# Side-chain replacements in a minibinder against D-aminoacyl-tRNA deacylase

The site on bacterial D-aminoacyl-tRNA deacylase posed a mixed chemical problem. A strand near the target's C-terminus offered backbone groups for hydrogen bonding, while beside it leucine, isoleucine and proline side chains lay among lysines and an arginine. A binder had to cover nonpolar surface while leaving the neighbouring charges either paired or in water.

The target sequence was: MKLVIQRVALASVTVDGKTIASVGQGLLILVGFTHSDTLEEIFPTIEKILKLRIFADQAKPINISIQDIQGEILLVPQFTLYADCKGGNRPSFIDAMKPEPAKILYEQFVKEFQKKWPKTSSGIFGADMKVSLVNDGPVTIVLPS

The starting binder, 65 residues long, was: GTIYILYSEEKLKEEAEAMKETMEEFAEPGFEVKVIPSGTEEFQEARDLLLNESYKKDDVFVSLN

In silico complex, binder last:
């Protein structure tokens, strides 16, 4: 599983000129799966994200979690996080989970995330998504595992 | 693995040290957490790890701008 986590002031997803998801202050999370990923990794991953203390309080610029600020989360499926560019100018996606199992696992990830944090929105798997954001910082965290 | 905290400007040094504290709580035991200012060889080396996909599977990259 690969994650790119961005602290945002706002973010949204537009499909065919229509906004389908929108969040205020919180996190934009790009999510990609590899062939070995299962539902078992989803639960600990959600807990780690919710506990991650990367928001400011009155004393420190990096000290409190998204739960502490009652922030919102926008999940976006992004298989190209598994792009392999080492073999030339055309990327390979051999390590990306196949679309059918990836859709199932992504939808489970969204469902479990929304159970833990109801302030969670998602893009649409397989749609031509236009993702917009205003970074808060920027603060970007890449989990390339 | 290693957590690389890359920051772009000297004024961000205190924020980078606060991020180090949070990343040490986030990380499994035995992780190394590095705070790396821009304009150093270490900064360019860390960027090259990410760009060339030469990082370890469990490495983490944090960018502060």
């Amino acid at each position: 599983m690969k994650l790119v986590i961005q602290r945002v002031a706002l973010a949204s997803v537009t499909v065919d000129g229509k906004t389908i998801a929108s969040v205020g202050q919180g996190l934009l999370i790009l999510v990609g799966f590899t062939h070995s990923d299962t539902l078992e990794e989803i639960f600990p991953t959600i807990e780690k994200i919710l506990k991650l203390r990367i928001f400011a309080d009155q004393a420190k610029p990096i000290n409190i979690s998204i739960q502490d600020i009652q922030g919102e989360i926008l999940l976006v499926p992004q298989f190209t996080l598994y792009a392999d560019c080492k073999g030339g100018n055309r990327p390979s996606f051999i390590d990306a989970m196949k679309p059918e199992p990836a859709k199932i696992l992504y939808e489970q990830f969204v469902k479990e995330f929304q159970k833990k944090w109801p302030k969670t929105s998602s893009g649409i798997f397989g749609a031509d998504m236009k993702v917009s954001l205003v970074n808060d910082g920027p603060v970007t965290i890449v989990l390339p595992s | 693995g290693t957590i690389y905290i890359l920051y772009s400007e000297e004024k961000l040094k205190e924020e980078a040290e606060a991020m180090k504290e949070t990343m040490e709580e986030f990380a499994e035991p035995g992780f190394e957490v590095k705070v790396i200012p821009s304009g150093t060889e270490e900064f360019q080396e860390a960027r090259d790890l990410l760009l060339n996909e030469s990082y370890k599977k469990d490495d983490v990259f944090v960018s502060l701008n």

All structures and binding effects described here were predicted by computation, and none was measured in a laboratory.

In the starting model, the binder's third strand and final residue ran alongside the target's strand, with binder Phe61, Ser63 and Asn65 making backbone hydrogen bonds to target Val142, Thr140 and Pro138, respectively. The binder's first helix lay across target Leu52, Arg53, Ile54 and Ile62. Each candidate was compared with the baseline, the best design up to that point.

## Candidate 1: F26Y, Y55Q, V62Q

Together, F26Y, Y55Q and V62Q greatly reduced predicted binding. Binder Phe26, in the first helix, had rested against target Lys48, Leu52 and Leu143. The binder's loop residue Tyr55 had met target Lys2 and Pro144, and its strand residue Val62 had covered target Ile141. Each replacement added polarity at a nonpolar contact, a plausible cost, but the candidate could not be placed reliably and the effects could not be separated.

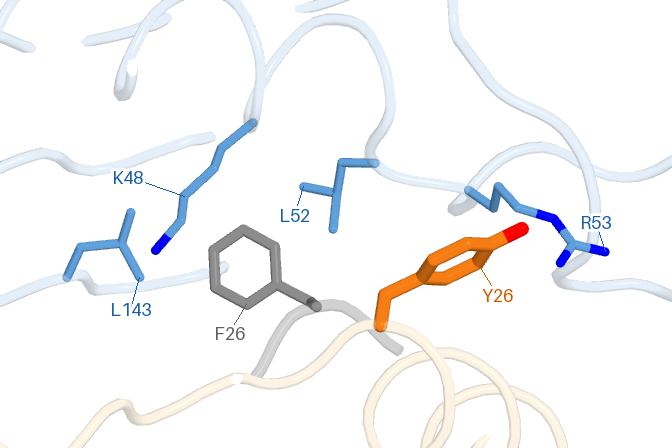
F26Y is overlaid on the earlier pose near target Lys48, Leu52, Arg53 and Leu143, with the old side chain gray, the new one orange and target residues blue. Throughout, dashed lines are the polar contacts of just the one model drawn; the text counts only contacts that most of the models share.

## Candidate 2: E15W, A18I, V62R

With E15W, A18I and V62R, the design was far less likely to bind, by the model. In the first helix, binder Glu15 had touched target Pro61 and Ile62, and binder Ala18 had also met that isoleucine. No dependable complex emerged. The larger helix residues may have crowded the target loop, or the arginine may have brought an unpaired charge against target Ile141.

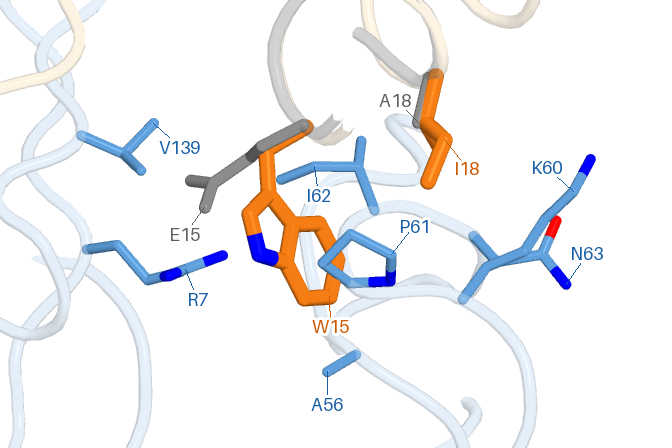
E15W and A18I are overlaid on the earlier pose, with target residues including Lys60, Pro61 and Ile62.

## Candidate 3: T22D

Predicted affinity fell sharply with T22D. Binder Thr22, in the first helix, had hydrogen-bonded to the backbone of target Arg53 and nestled against that residue and target Ile62. Although aspartate beside arginine might look attractive, the model found no convincing arrangement. A carboxylate is costly to remove from water, and it probably suited this partly nonpolar spot poorly.

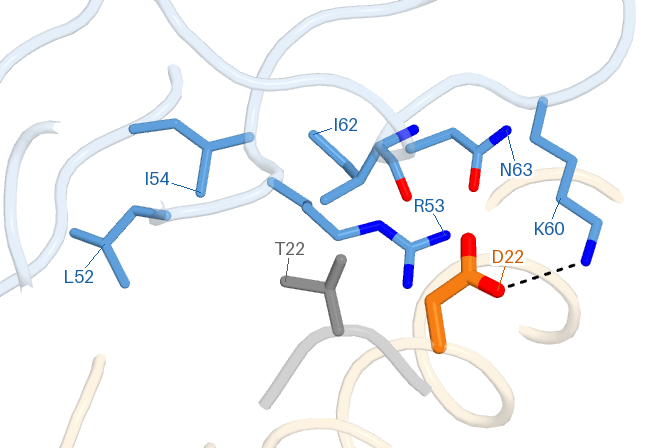
T22D is shown among target residues including Leu52, Arg53, Ile54 and Ile62.

## Candidate 4: L64W

L64W came out behind in the prediction. Binder Leu64, in the third strand, had lain against target Val139, whereas the tryptophan version had no well-defined placement. Both side chains are hydrophobic, so the size or flat shape of the indole was the likelier difficulty.

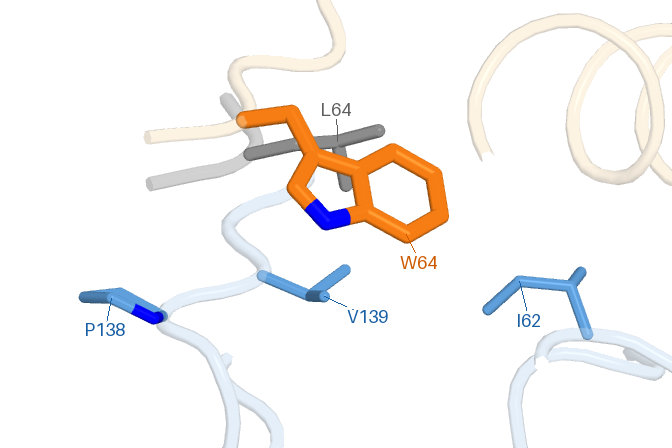
L64W is shown with target Ile62, Pro138 and Val139.

## Candidate 5: S63H

The replacement S63H was predicted to be severely damaging. Binder Ser63 had paired with target Thr140 through the backbone, a bond histidine could in principle keep, yet the binding geometry became uncertain. The contacts did not explain this, though there may have been too little room for a ring.

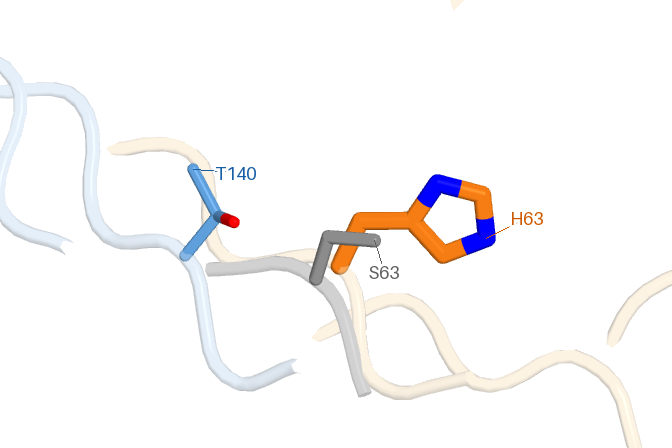
S63H is overlaid on the earlier pose beside target Thr140.

## Candidate 6: K57H

K57H left predicted binding essentially unchanged. The binder's loop residue Lys57 had leaned on target Ser145 and shared a backbone hydrogen bond with it. Histidine kept the bond and lost the packing, which suggested that the lysine side chain contributed little. The replacement was not kept.

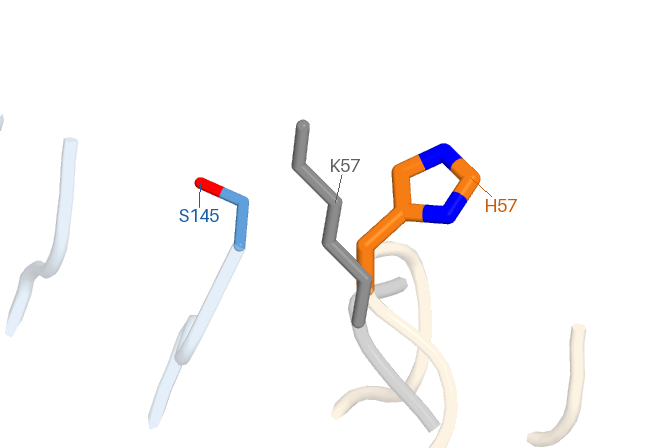
K57H is shown beside target Ser145.

## Candidate 7: Y55I

Y55I lowered predicted affinity. Binder Tyr55 had hydrogen-bonded to target Lys2 and rested on target Pro144, and with isoleucine the model no longer settled on a complex. Aromatic rings fit well against proline, and a shorter, branched side chain probably could not supply the same flat face. The starting design remained the baseline.

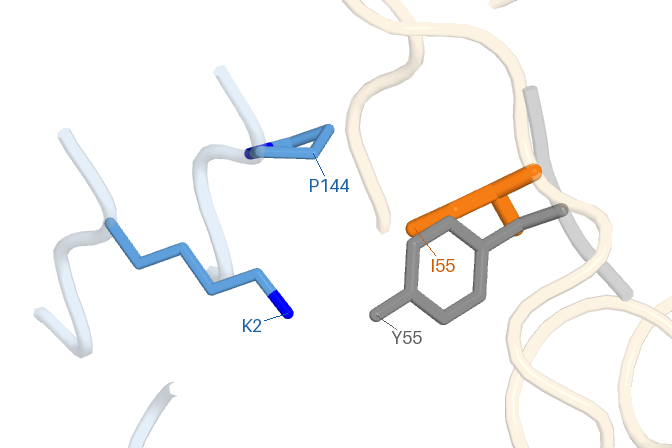
Y55I is shown with target Lys2 and Pro144.

## Candidate 8: A18F, T22V, V60I

The combination of A18F, T22V and V60I improved predicted binding. Where binder Ala18 had touched target Ile62, phenylalanine reached target Lys60 and Pro61. Binder Val22 gave up threonine's hydrogen bond but stayed against target Arg53 and Ile62, and binder Ile60, in the third strand, kept valine's contact with target Leu143. The salt bridge from binder Glu21 to target Lys60 disappeared.

Added nonpolar surface apparently outweighed the lost polar contacts, although no single replacement could be credited. All three entered the baseline.

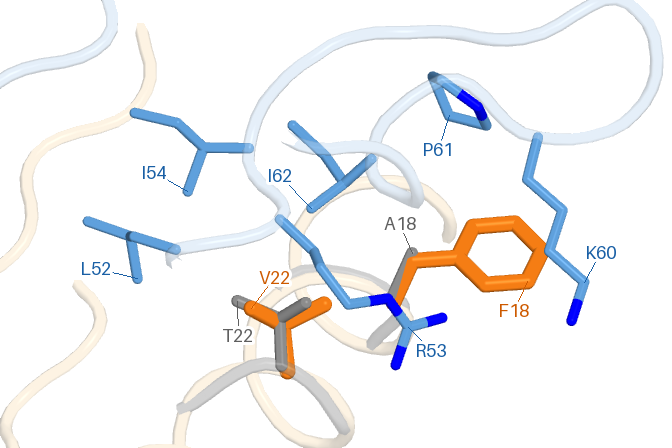
T22V and A18F are shown with target residues including Arg53, Lys60, Pro61 and Ile62.

## Candidate 9: E15A

E15A was predicted to be tolerated, with no clear gain. Binder Glu15 had touched target Pro61 and Ile62, and alanine retained only the proline contact. Neither the charge nor the length of glutamate seemed important here, and the baseline was left as it was.

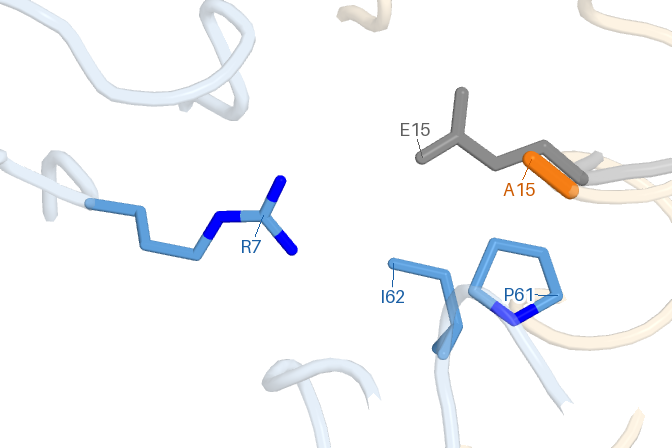
E15A is shown with target Arg7, Pro61 and Ile62.

## Candidate 10: N52W

By the model, N52W made binding much less likely. Binder Asn52, in the second helix, had only grazed target Lys86, and the tryptophan candidate could not be positioned with confidence. So faint a contact did not explain the loss, which might have reflected a disturbance of the binder's own structure.

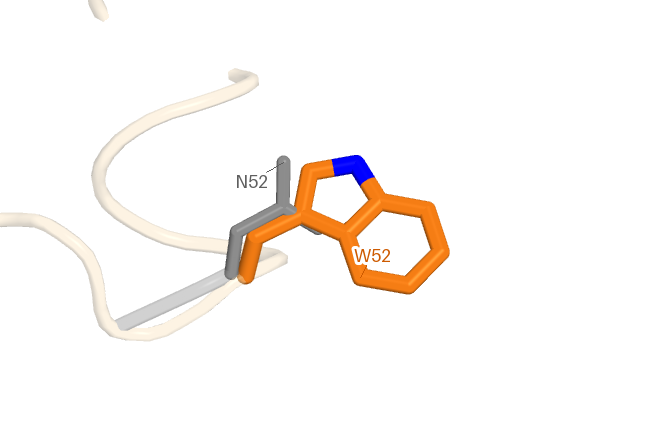
N52W is overlaid on the earlier pose, with no target residue near enough to draw.

## Candidate 11: E15L, Y55R, K57R

The candidate carrying E15L, Y55R and K57R came out far behind in the prediction. Binder Glu15 had met target Pro61 and Ile62, binder Tyr55 had engaged target Lys2 and Pro144, and binder Lys57 had touched target Ser145. The new contacts could not be established. Trading an aromatic ring for a positive charge near target Lys2 was a plausible cause, but the other replacements could also have contributed.

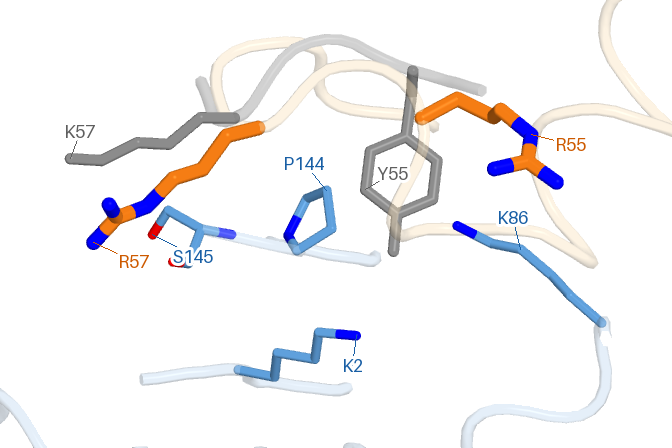
Y55R and K57R are overlaid on the earlier pose near target Lys2, Lys86, Pro144 and Ser145.

## Candidate 12: F31Q

Predicted affinity rose with F31Q. Neither phenylalanine nor glutamine at this binder loop position made lasting contact with the target. Elsewhere, binder Glu28 gained a salt bridge with target Lys48, and the backbone of binder Lys57 gained a hydrogen bond to target Ser145. The benefit was presumably indirect, perhaps through a change in the loop's shape. F31Q was carried forward.

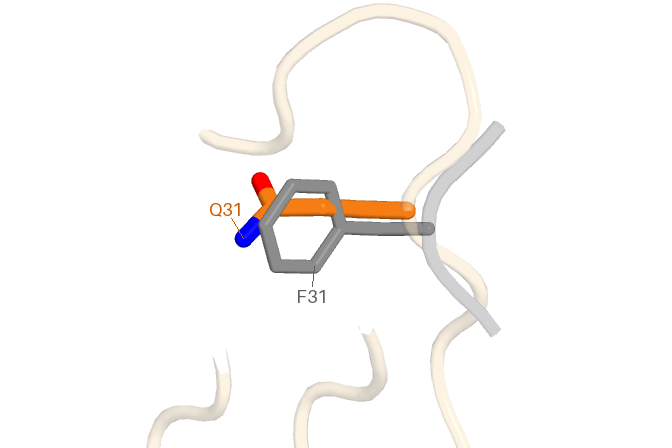
F31Q is shown, with no target residue near enough to draw.

## Candidate 13: Y55F

Y55F came out about level with the baseline in the prediction. Removing the hydroxyl cost the hydrogen bond to target Lys2, while the ring stayed on target Pro144. Taken with Y55I, this suggested that the aromatic ring mattered more than the hydrogen bond. The baseline kept tyrosine.

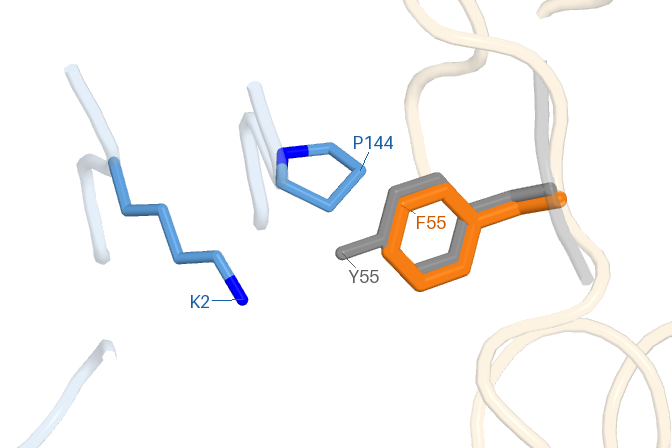
Y55F is shown with target Lys2 and Pro144.

## Candidate 14: F18D, Y55F, F61Y

Combining F18D, Y55F and F61Y strongly reduced predicted binding. In this baseline, binder Phe18 had covered target Lys60, Pro61 and Ile62, which aspartate scarcely reached. Binder positions 55 and 61 both lost their packing against target Pro144, although binder Tyr61 kept the backbone bond to target Val142. The salt bridge from binder Glu53 to target Lys2 also vanished, as did the bond from binder Lys57 to target Ser145.

Since Y55F alone had been tolerated, the loss probably came from F18D, F61Y or the combination.

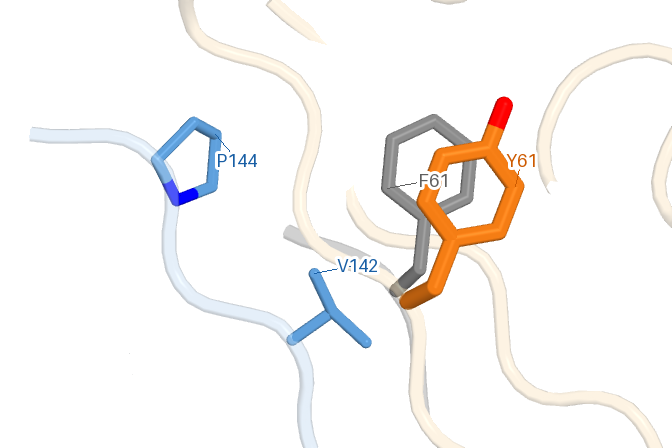
F61Y is shown with target Val142 and Pro144.

## Candidate 15: F18W, D58K, I60K

The set F18W, D58K and I60K was predicted to be highly damaging. Binder Trp18 covered the same target residues as phenylalanine had, and binder loop position 58 still only brushed target Ser145. Binder Ile60 had been in light contact with target residues 141 to 144, and the lysine replacing it lay against target Leu143.

These contacts gave no clear explanation. A charge beside leucine, or extra positive charge facing a lysine-rich site, may have been responsible.

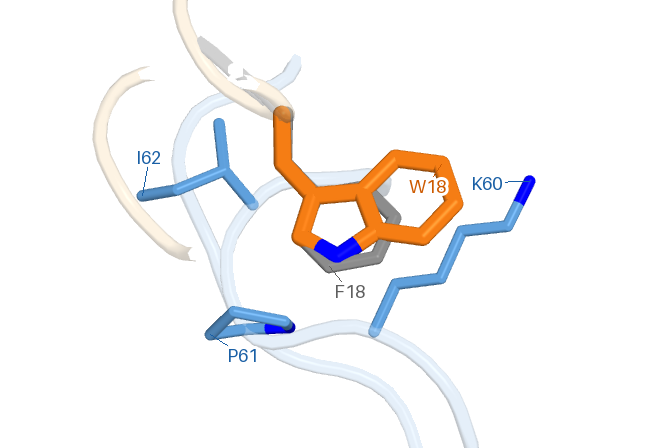
F18W is shown with target Lys60, Pro61 and Ile62.

## Candidate 16: F26W

F26W raised predicted affinity by a large margin. Like phenylalanine, binder Trp26 lay against target Lys48 and Leu52, but its indole NH also donated a hydrogen bond to that lysine's backbone, and its own backbone bonded to the same residue. In addition, binder Met23 came against target Leu52, and binder Tyr55 gained a hydrogen bond to the backbone of target Pro144.

A broad ring with a built-in donor appeared to suit this meeting of nonpolar and polar surface. F26W joined the baseline.

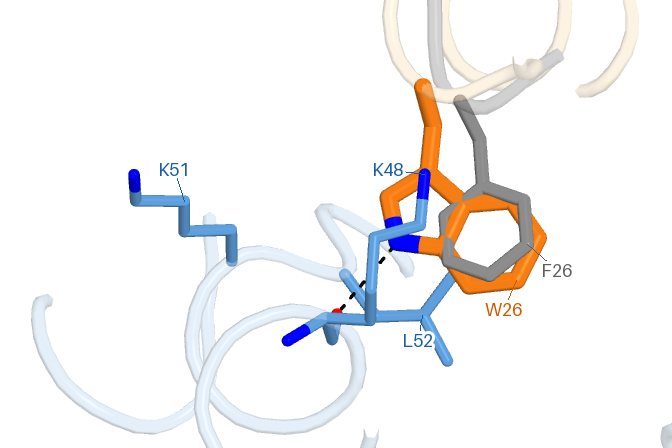
F26W is shown with target Lys48, Lys51 and Leu52.

## Candidate 17: F18W

On its own, F18W made no clear difference to predicted binding. Tryptophan preserved the contacts of binder Phe18 with target Lys60 and Pro61 and extended to target Ile62, so either ring seemed adequate. This pointed toward the lysines as the problem in candidate 15, although the baseline had since changed. Phenylalanine was retained.

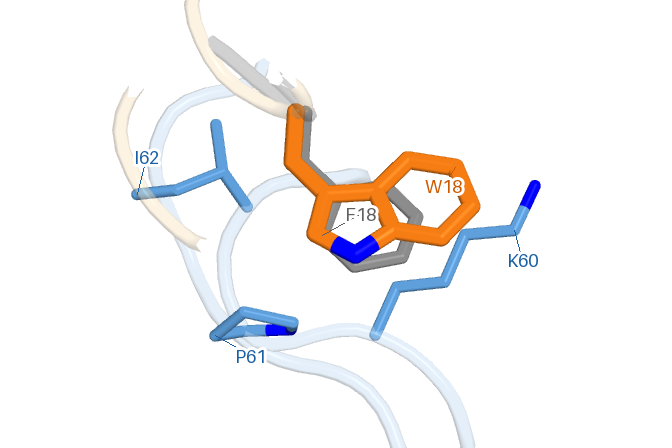
F18W is shown beside target Lys60, Pro61 and Ile62.

## Candidate 18: E15P, F18L, W26F

With E15P, F18L and W26F, predicted affinity fell steeply. Binder Pro15 kept contact with target Pro61 but not Ile62, and binder Leu18 still met target Lys60 and Pro61. Binder Phe26 retained its packing and its backbone bond to target Lys48, but lacked the indole's hydrogen bond. The Met23 and Tyr55 contacts that the binder had gained with F26W were lost, and binder Val22 parted from target Ile62. A new backbone bond from binder Asn52 to target Lys86 did not compensate.

Undoing F26W probably explained much of the fall, though proline may also have strained the helix. None of these replacements was kept.

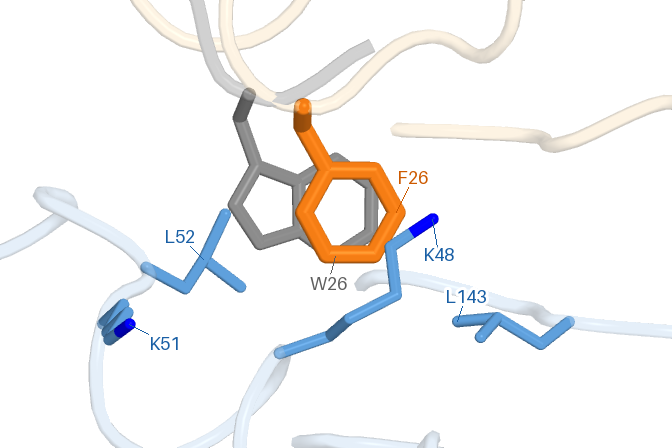
W26F is shown with target Lys48, Lys51, Leu52 and Leu143.

## The final design

The best design was candidate 16, which carried A18F, T22V, F26W, F31Q and V60I. It came out far ahead of the starting binder in the prediction, with a confidently modelled interface.

Its sequence was: GTIYILYSEEKLKEEAEFMKEVMEEWAEPGQEVKVIPSGTEEFQEARDLLLNESYKKDDIFVSLN

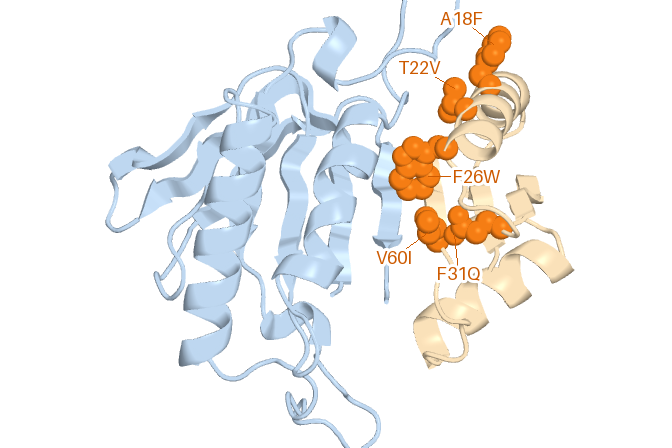
The whole final complex is shown with the target pale blue, the binder pale orange and the side chains that differ from the start as orange spheres.

## What this target wanted from a binder

Along the binder's first helix, the predictions favored a largely nonpolar face. Tryptophan at position 26, against target Lys48 and Leu52, gave the largest gain from a single replacement. An aromatic ring at 18 and valine at 22 suited the neighbouring target loop, although their benefit was seen only together with V60I. Binder Met19 and Met23 filled out this face, while binder Glu25 and Glu28 paired with target Arg53 and Lys48. Away from the interface, glutamine was preferred to phenylalanine at binder position 31.

At the binder's C-terminal end, the predictions favored backbone pairing with the target strand, nonpolar side chains at 60, 61, 62 and 64, and serine over histidine at 63. Binder position 55 did best with an aromatic ring against target Pro144, with or without the hydroxyl. Positions 15 and 57 tolerated alanine and histidine, respectively.

The single replacements to avoid, by the model, were aspartate at 22, isoleucine at 55, histidine at 63 and tryptophan at 52 or 64. Charged or polar side chains at 18, 60 and 62 also accompanied large predicted losses, but only alongside other replacements, so the case against them was less certain.